The target is UPF0301 protein AMJ59_08385 from Gammaproteobacteria bacterium SG8_31.

Target sequence: MPGTAPGVHAETALSKGKLLVASRELNDPNFQRTVILLTRYSEQGATGLVINRPVAVLPEHVLPEVRGLAYYRGPLFLGGPVETQNILFLIRTATAPTPGRHVFGQTYLSGSRTLLDALSQEAMDASRLRVFAGYAGWAPGQLEQEILRGGWHVVPATEELVFSEAPESVWEMLVPLPRPITAGLTRVLLAMAP

Starting minibinder: MKYDIDDPDFNPNDIKPTDEEESYAHLIELSKAVLEKEGLDGDAFFADPEDRAVFDELFERAKRLMERGVPFGAIAKLAMFAMALYAQQLKAEQ

Computed backbone of the complex, before any changes:
Amino acid sequence: MPGTAPGVHAETALSKGKLLVASRELNDPNFQRTVILLTRYSEQGATGLVINRPVAVLPEHVLPEVRGLAYYRGPLFLGGPVETQNILFLIRTATAPTPGRHVFGQTYLSGSRTLLDALSQEAMDASRLRVFAGYAGWAPGQLEQEILRGGWHVVPATEELVFSEAPESVWEMLVPLPRPITAGLTRVLLAMAP
Amino acid sequence: MKYDIDDPDFNPNDIKPTDEEESYAHLIELSKAVLEKEGLDGDAFFADPEDRAVFDELFERAKRLMERGVPFGAIAKLAMFAMALYAQQLKAEQ
């Protein structure tokens, strides 16, 4: 059996707390130019939140029955095409919220309407609370296939990116920078020239 | 203008460049600090024409964002992250 190169870095492996940065070639309208925070990744599939699609209209126009949104002062995000009538939110906090699921660093995911009401009444700002309508989902193996086809670049998340003051700018800054070296083949061919 | 990006008081929102030339200079120094945190030589990076061209592409992206009114502090945070990713790619290809 040929040996596997041992240089693959675990920090680029898929897990919760990674960002999926849409490649320039990804043209699906649901996902083109998106940056997605993975909130769950397991053998049962994956879920994530699009962090760079804020809504331009009032949150009550989108989800009028969610009372906590009347006090929320941050933007509402379109988190993905699944269950767009449901609210999820990310909380940046040193103390685990109840209920809440850890995603990465000091960032937790929750869907509790009671918790959202409490946090909104505390005037928690957009640097600590982000609210999403809907989410993105992948069946088992689906995300891995999309990556193999070059649809996504996987990078670690930071709280500065996820809670960025410029969410609409995140994709443009993060899409991979071009590398001037096109291929080792070009350098090999030049070295072999007559 | 050196930056200590590990200082708990460091905040890119405190940087208020007055023109494009100052913005460029600040982003170079922030990039050097990020590169050095990744274990790379920041001065050597900017002396290499291929690496300098990558930074210049990043600056073109930052310039478009500034023209759209995005605050410099937000741009700087994004640029620092993009440079950290590039540094990690360089290290992985060694």

Every complex described here is a computed model, and every outcome is a prediction drawn from it rather than a measurement.

## Trial 1: Position 61

R61N leaves predicted binding essentially unchanged. In binder helix 3, Arg61 hydrogen-bonds to the backbone of target Glu172, Met173, Val175 and Pro176; the shorter asparagine reaches only Glu172. The binder shifts, however, and target Arg24 exchanges a nearby positive charge for a salt bridge with binder Glu57, which may compensate. The starting design remains the incumbent.

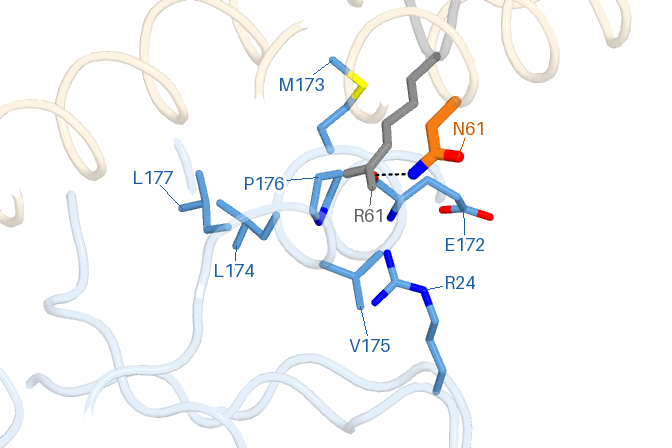
R61N, with the old side chain in gray, the new in orange, and target residues including Arg24 and Glu172 in blue. Here and below, any dashes link polar atoms that lie close in one sampled model; some don't hold up in repeat predictions, and the text doesn't count them.

## Trial 2: Position 89

Q89R improves predicted binding and is kept. Gln89, in binder helix 4, only grazes target Arg179, whereas arginine donates a hydrogen bond to the backbone of target Leu177. Its longer reach probably accounts for the gain.

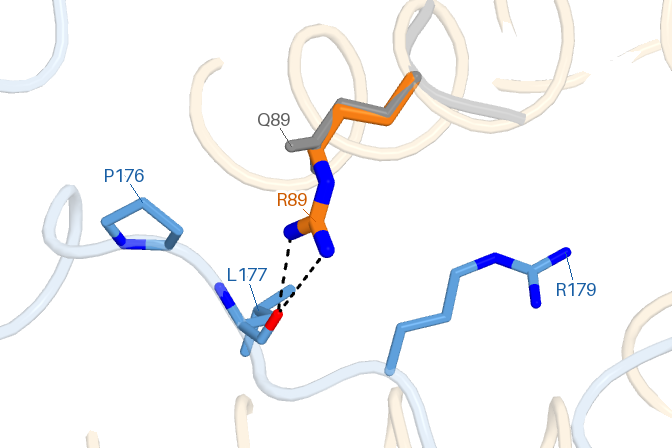
Q89R beside target Pro176, Leu177 and Arg179, with the old binder superimposed on the new pose.

## Trial 3: Positions 48 and 51

With D48Q+D51E, the modelled interaction gets stronger, and both changes are carried forward. The binder's aspartates, in a loop and helix 3 respectively, both pair with target Arg187. Afterwards Gln48 has no lasting contact, while Glu51 hydrogen-bonds to target Thr186 and binder Gln94 settles against target Leu190. Giving up salt bridges is evidently affordable here, though neither change can be credited alone.

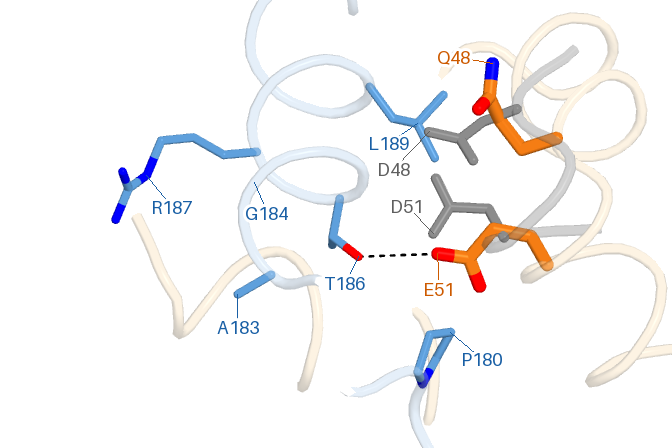
D48Q+D51E near target Thr186, Arg187 and Leu189.

## Trial 4: Positions 59, 60 and 65

F59Y+E60Q+L65V scores above the incumbent and replaces it. Of these helix 3 positions, only 65 steadily touches the target, where valine meets Ser169 and Met173 as leucine does. Binder Val70 gains contact with target Ala166, and binder Leu58 leaves target Met173. These small rearrangements do not clearly explain the gain.

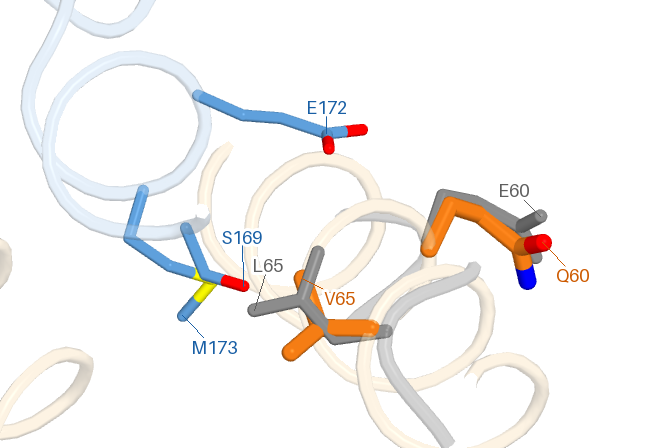
L65V and E60Q with target Ser169, Glu172 and Met173.

## Trial 5: Positions 13, 61 and 64

N13M+R61K+R64M greatly reduces predicted binding. Binder residue 13 stays peripheral. Lys61, lacking arginine's broad array of donors, loses the backbone hydrogen bonds to target Met173 and Pro176. Target Glu172 also loses its salt bridges to binder Arg64 and Arg68. The erosion of this polar network is the likely cause.

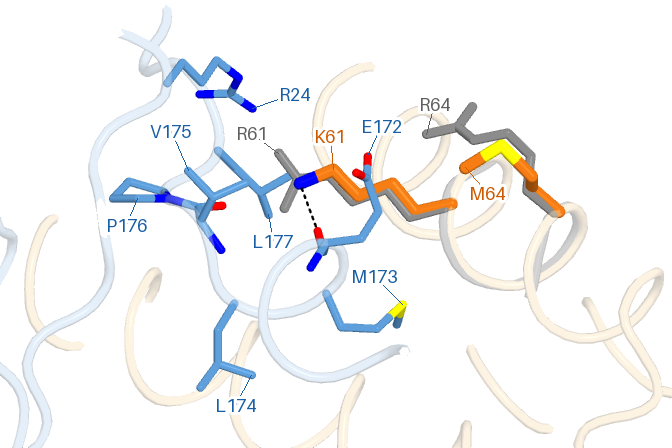
R61K and R64M beside target Arg24 and the stretch from Glu172 to Leu177.

## Trial 6: Positions 51, 61 and 94

The modelled interface deteriorates sharply with E51Q+R61F+Q94M. The binder cannot be placed reliably, so its new contacts are unknown. Phenylalanine cannot supply the hydrogen bonds of binder Arg61, and glutamine cannot keep the salt bridge that the incumbent's Glu51 now makes with target Arg179. Either loss may contribute.

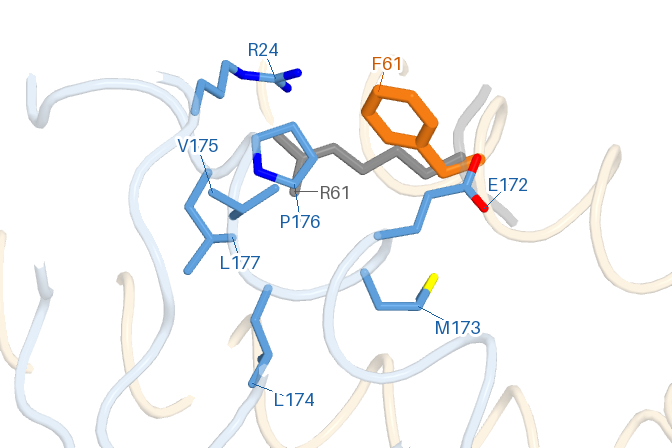
R61F with target Arg24, Glu172, Met173 and Leu177.

## Trial 7: Position 77

K77L is predicted to be strongly deleterious. Lys77, in binder helix 4, forms a salt bridge with target Glu165, while leucine finds no stable partner. Because the change comes alone, it is good evidence that this acidic loop residue favors a positive charge opposite it.

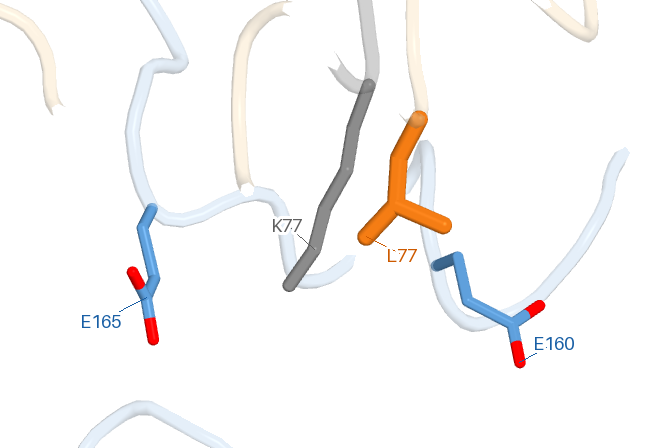
K77L near target Glu160 and Glu165.

## Trial 8: Positions 57 and 92

E57W+A92E scores far below the incumbent. The contact of binder residue 57 moves from target Leu177 to Pro178, and that of binder residue 92 from target Val8 to His9. Tryptophan's bulk or glutamate's charge may be unwelcome, but the contacts do not explain so large a loss.

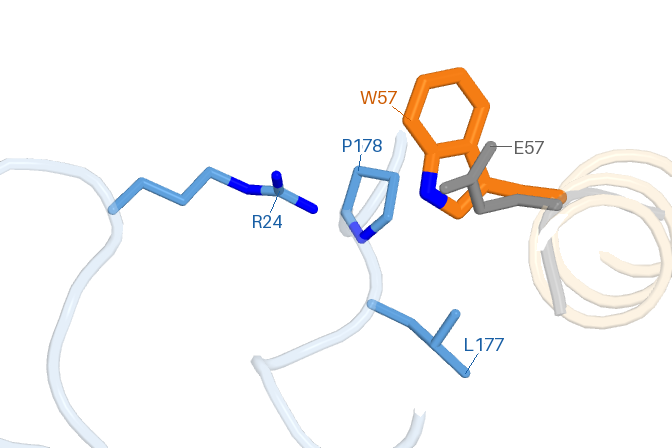
E57W among target Arg24, Leu177 and Pro178.

## Trial 9: Positions 81 and 93

F81Y+E93R weakens the modelled interaction. In helix 4, binder Phe81 nestles among target Val155, Thr158, Leu161 and Leu174; tyrosine gains a hydrogen bond to the target's Pro156 backbone but loses Val155. Binder Arg93 replaces a salt bridge to target Arg179 with a like charge, and the salt bridges of binder Glu51 and Lys77 also disappear. Both repulsion and a hydroxyl in a largely nonpolar site are plausible costs.

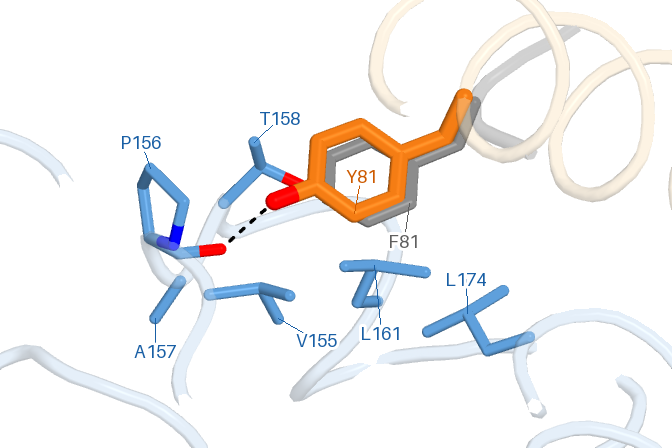
F81Y among target Val155, Pro156, Thr158, Leu161 and Leu174.

## Trial 10: Positions 70 and 89

Predicted binding is reduced by V70I+R89E. Ile70, in a binder loop, only brushes target Ala166, against which valine rests. Binder Glu89 trades the backbone hydrogen bond at target Leu177 for a salt bridge to target Arg179, which in turn loses its polar links to binder Glu51 and Tyr86. The new pair seems to displace existing interactions.

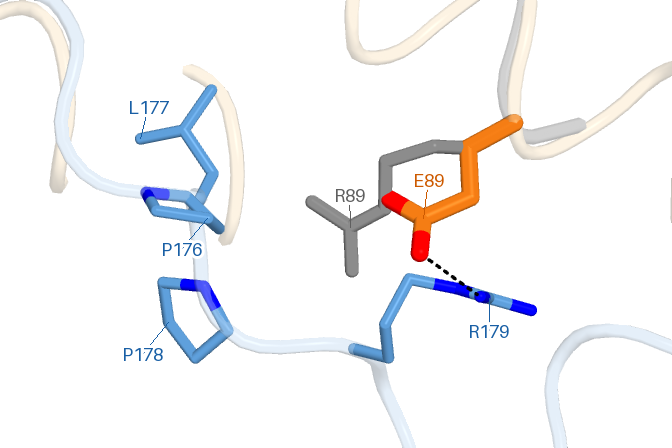
R89E beside target Leu177, Pro178 and Arg179.

## Trial 11: Positions 61 and 82

R61H+A82M makes the modelled interaction much weaker, and no trustworthy arrangement of the complex emerges. Histidine is probably too short to span the target backbone as Arg61 does. Methionine may also crowd the spot where binder Ala82 lies just within reach of target Met173 and Leu177.

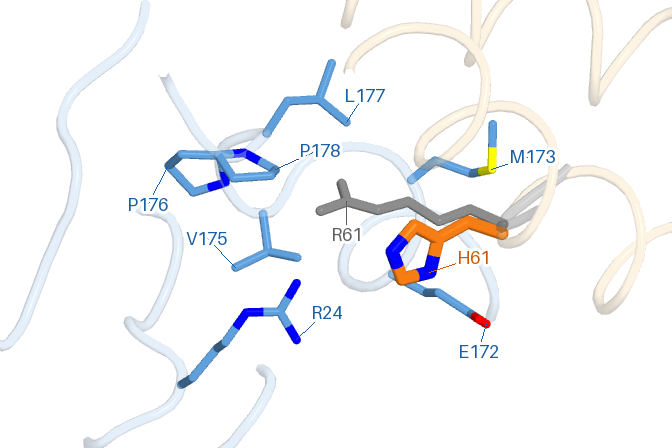
R61H, overlaid on the earlier design's pose, near target Glu172, Met173, Val175 and Pro176.

## Trial 12: Positions 78 and 89

L78T+R89E is predicted to be deleterious. Leu78, in binder helix 4, covers target Ser169, Val170 and Met173; the smaller, more polar threonine meets Met173 and Leu174 instead. Binder Glu89 again pairs with target Arg179 as binder Glu51 loses it, so the cost of threonine cannot be separated out.

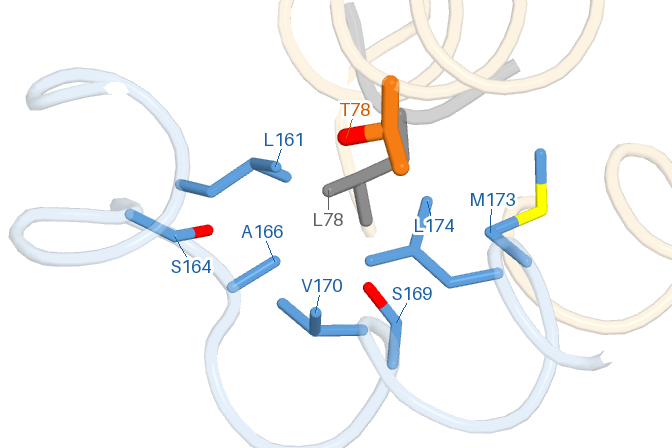
L78T against target Ser169, Val170, Met173 and Leu174.

## Trial 13: Positions 40, 77 and 89

Under L40W+K77H+R89Y, the modelled interface deteriorates severely. Each change forfeits something: the packing of binder loop residue Leu40 against target Leu189 and Leu190, the salt bridge to target Glu165, and the hydrogen bond to target Leu177. Neither Trp40 nor Tyr89 finds a replacement. Trial 7 suggests that losing Lys77 could suffice.

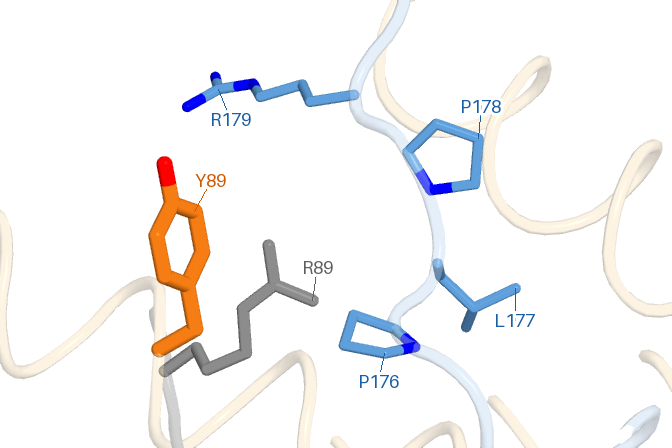
R89Y near target Leu177, Pro178 and Arg179.

## Trial 14: Positions 44 and 86

A44S+Y86V is predicted to be neutral, and the incumbent stands. Ala44, in binder helix 2, has only a glancing contact with target Leu189 to lose. Valine gives up Tyr86's hydrogen bond to target Arg179 and most of its contact with target Leu177, so these appear dispensable.

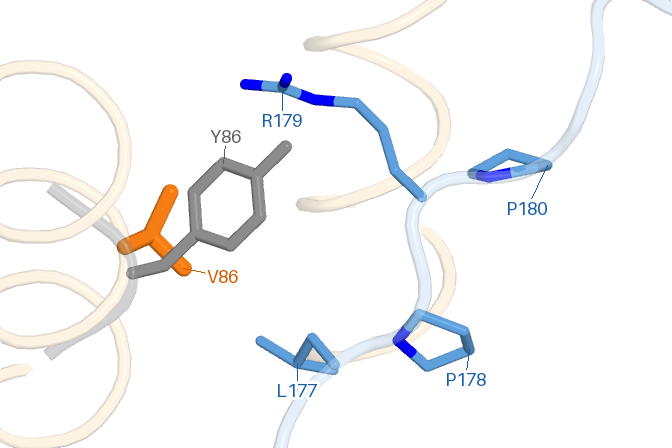
Y86V beside target Leu177, Arg179 and Pro180.

## Trial 15: Position 92

A92L scores about level with the incumbent and is not adopted. Ala92, in binder helix 4, touches target Val8, whereas leucine makes no persistent contact, suggesting that this packing matters little.

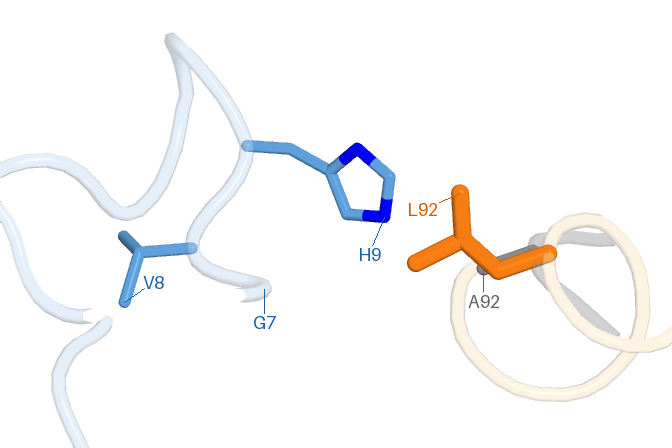
A92L near target Gly7, Val8 and His9.

## What the target favors

The best design comes from trial 4, carries D48Q+D51E+F59Y+E60Q+L65V+Q89R, and scores far above the start with a confidently modelled interface.

Final sequence: MKYDIDDPDFNPNDIKPTDEEESYAHLIELSKAVLEKEGLDGDAFFAQPEERAVFDELYQRAKRVMERGVPFGAIAKLAMFAMALYAQRLKAEQ

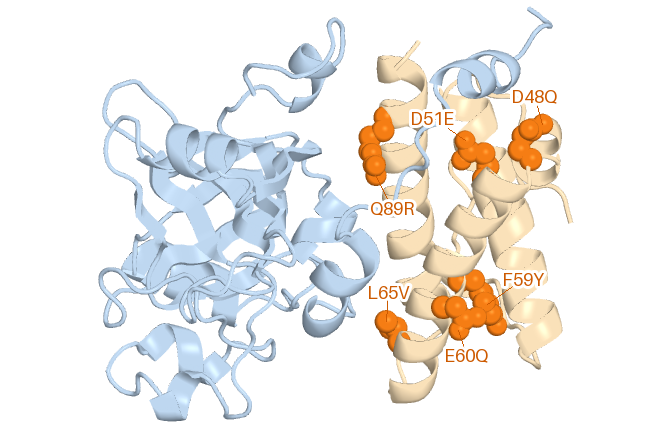
The final complex, with the target pale blue, the binder pale orange, and side chains that differ from the start as orange spheres.

The predictions favor a binder whose helices 3 and 4 combine nonpolar packing with well-placed charges. Binder Leu78 and Phe81 cover the target's patch around Leu161, Val170, Met173 and Leu174, with valine fitting at binder position 65. Binder Lys77, opposite target Glu165, has the clearest support among the charges. Arginine is favored at binder positions 61 and 89 for bonding to the target backbone, although asparagine at 61 is tolerated in the starting design with a shifted pose. Binder Arg64 and Arg68 complement target Glu172, while binder Glu51 and Glu93 complement target Arg179.

The models argue against removing the charge at binder position 77. With less certainty, because the changes come in groups, they disfavor lysine or aromatic rings at 61, glutamate or tyrosine at 89, a positive charge at 93, added polarity at 78 or 81, and tryptophan at 40 or 57. Binder positions 44 and 86 appear more forgiving, and 92 accepts leucine.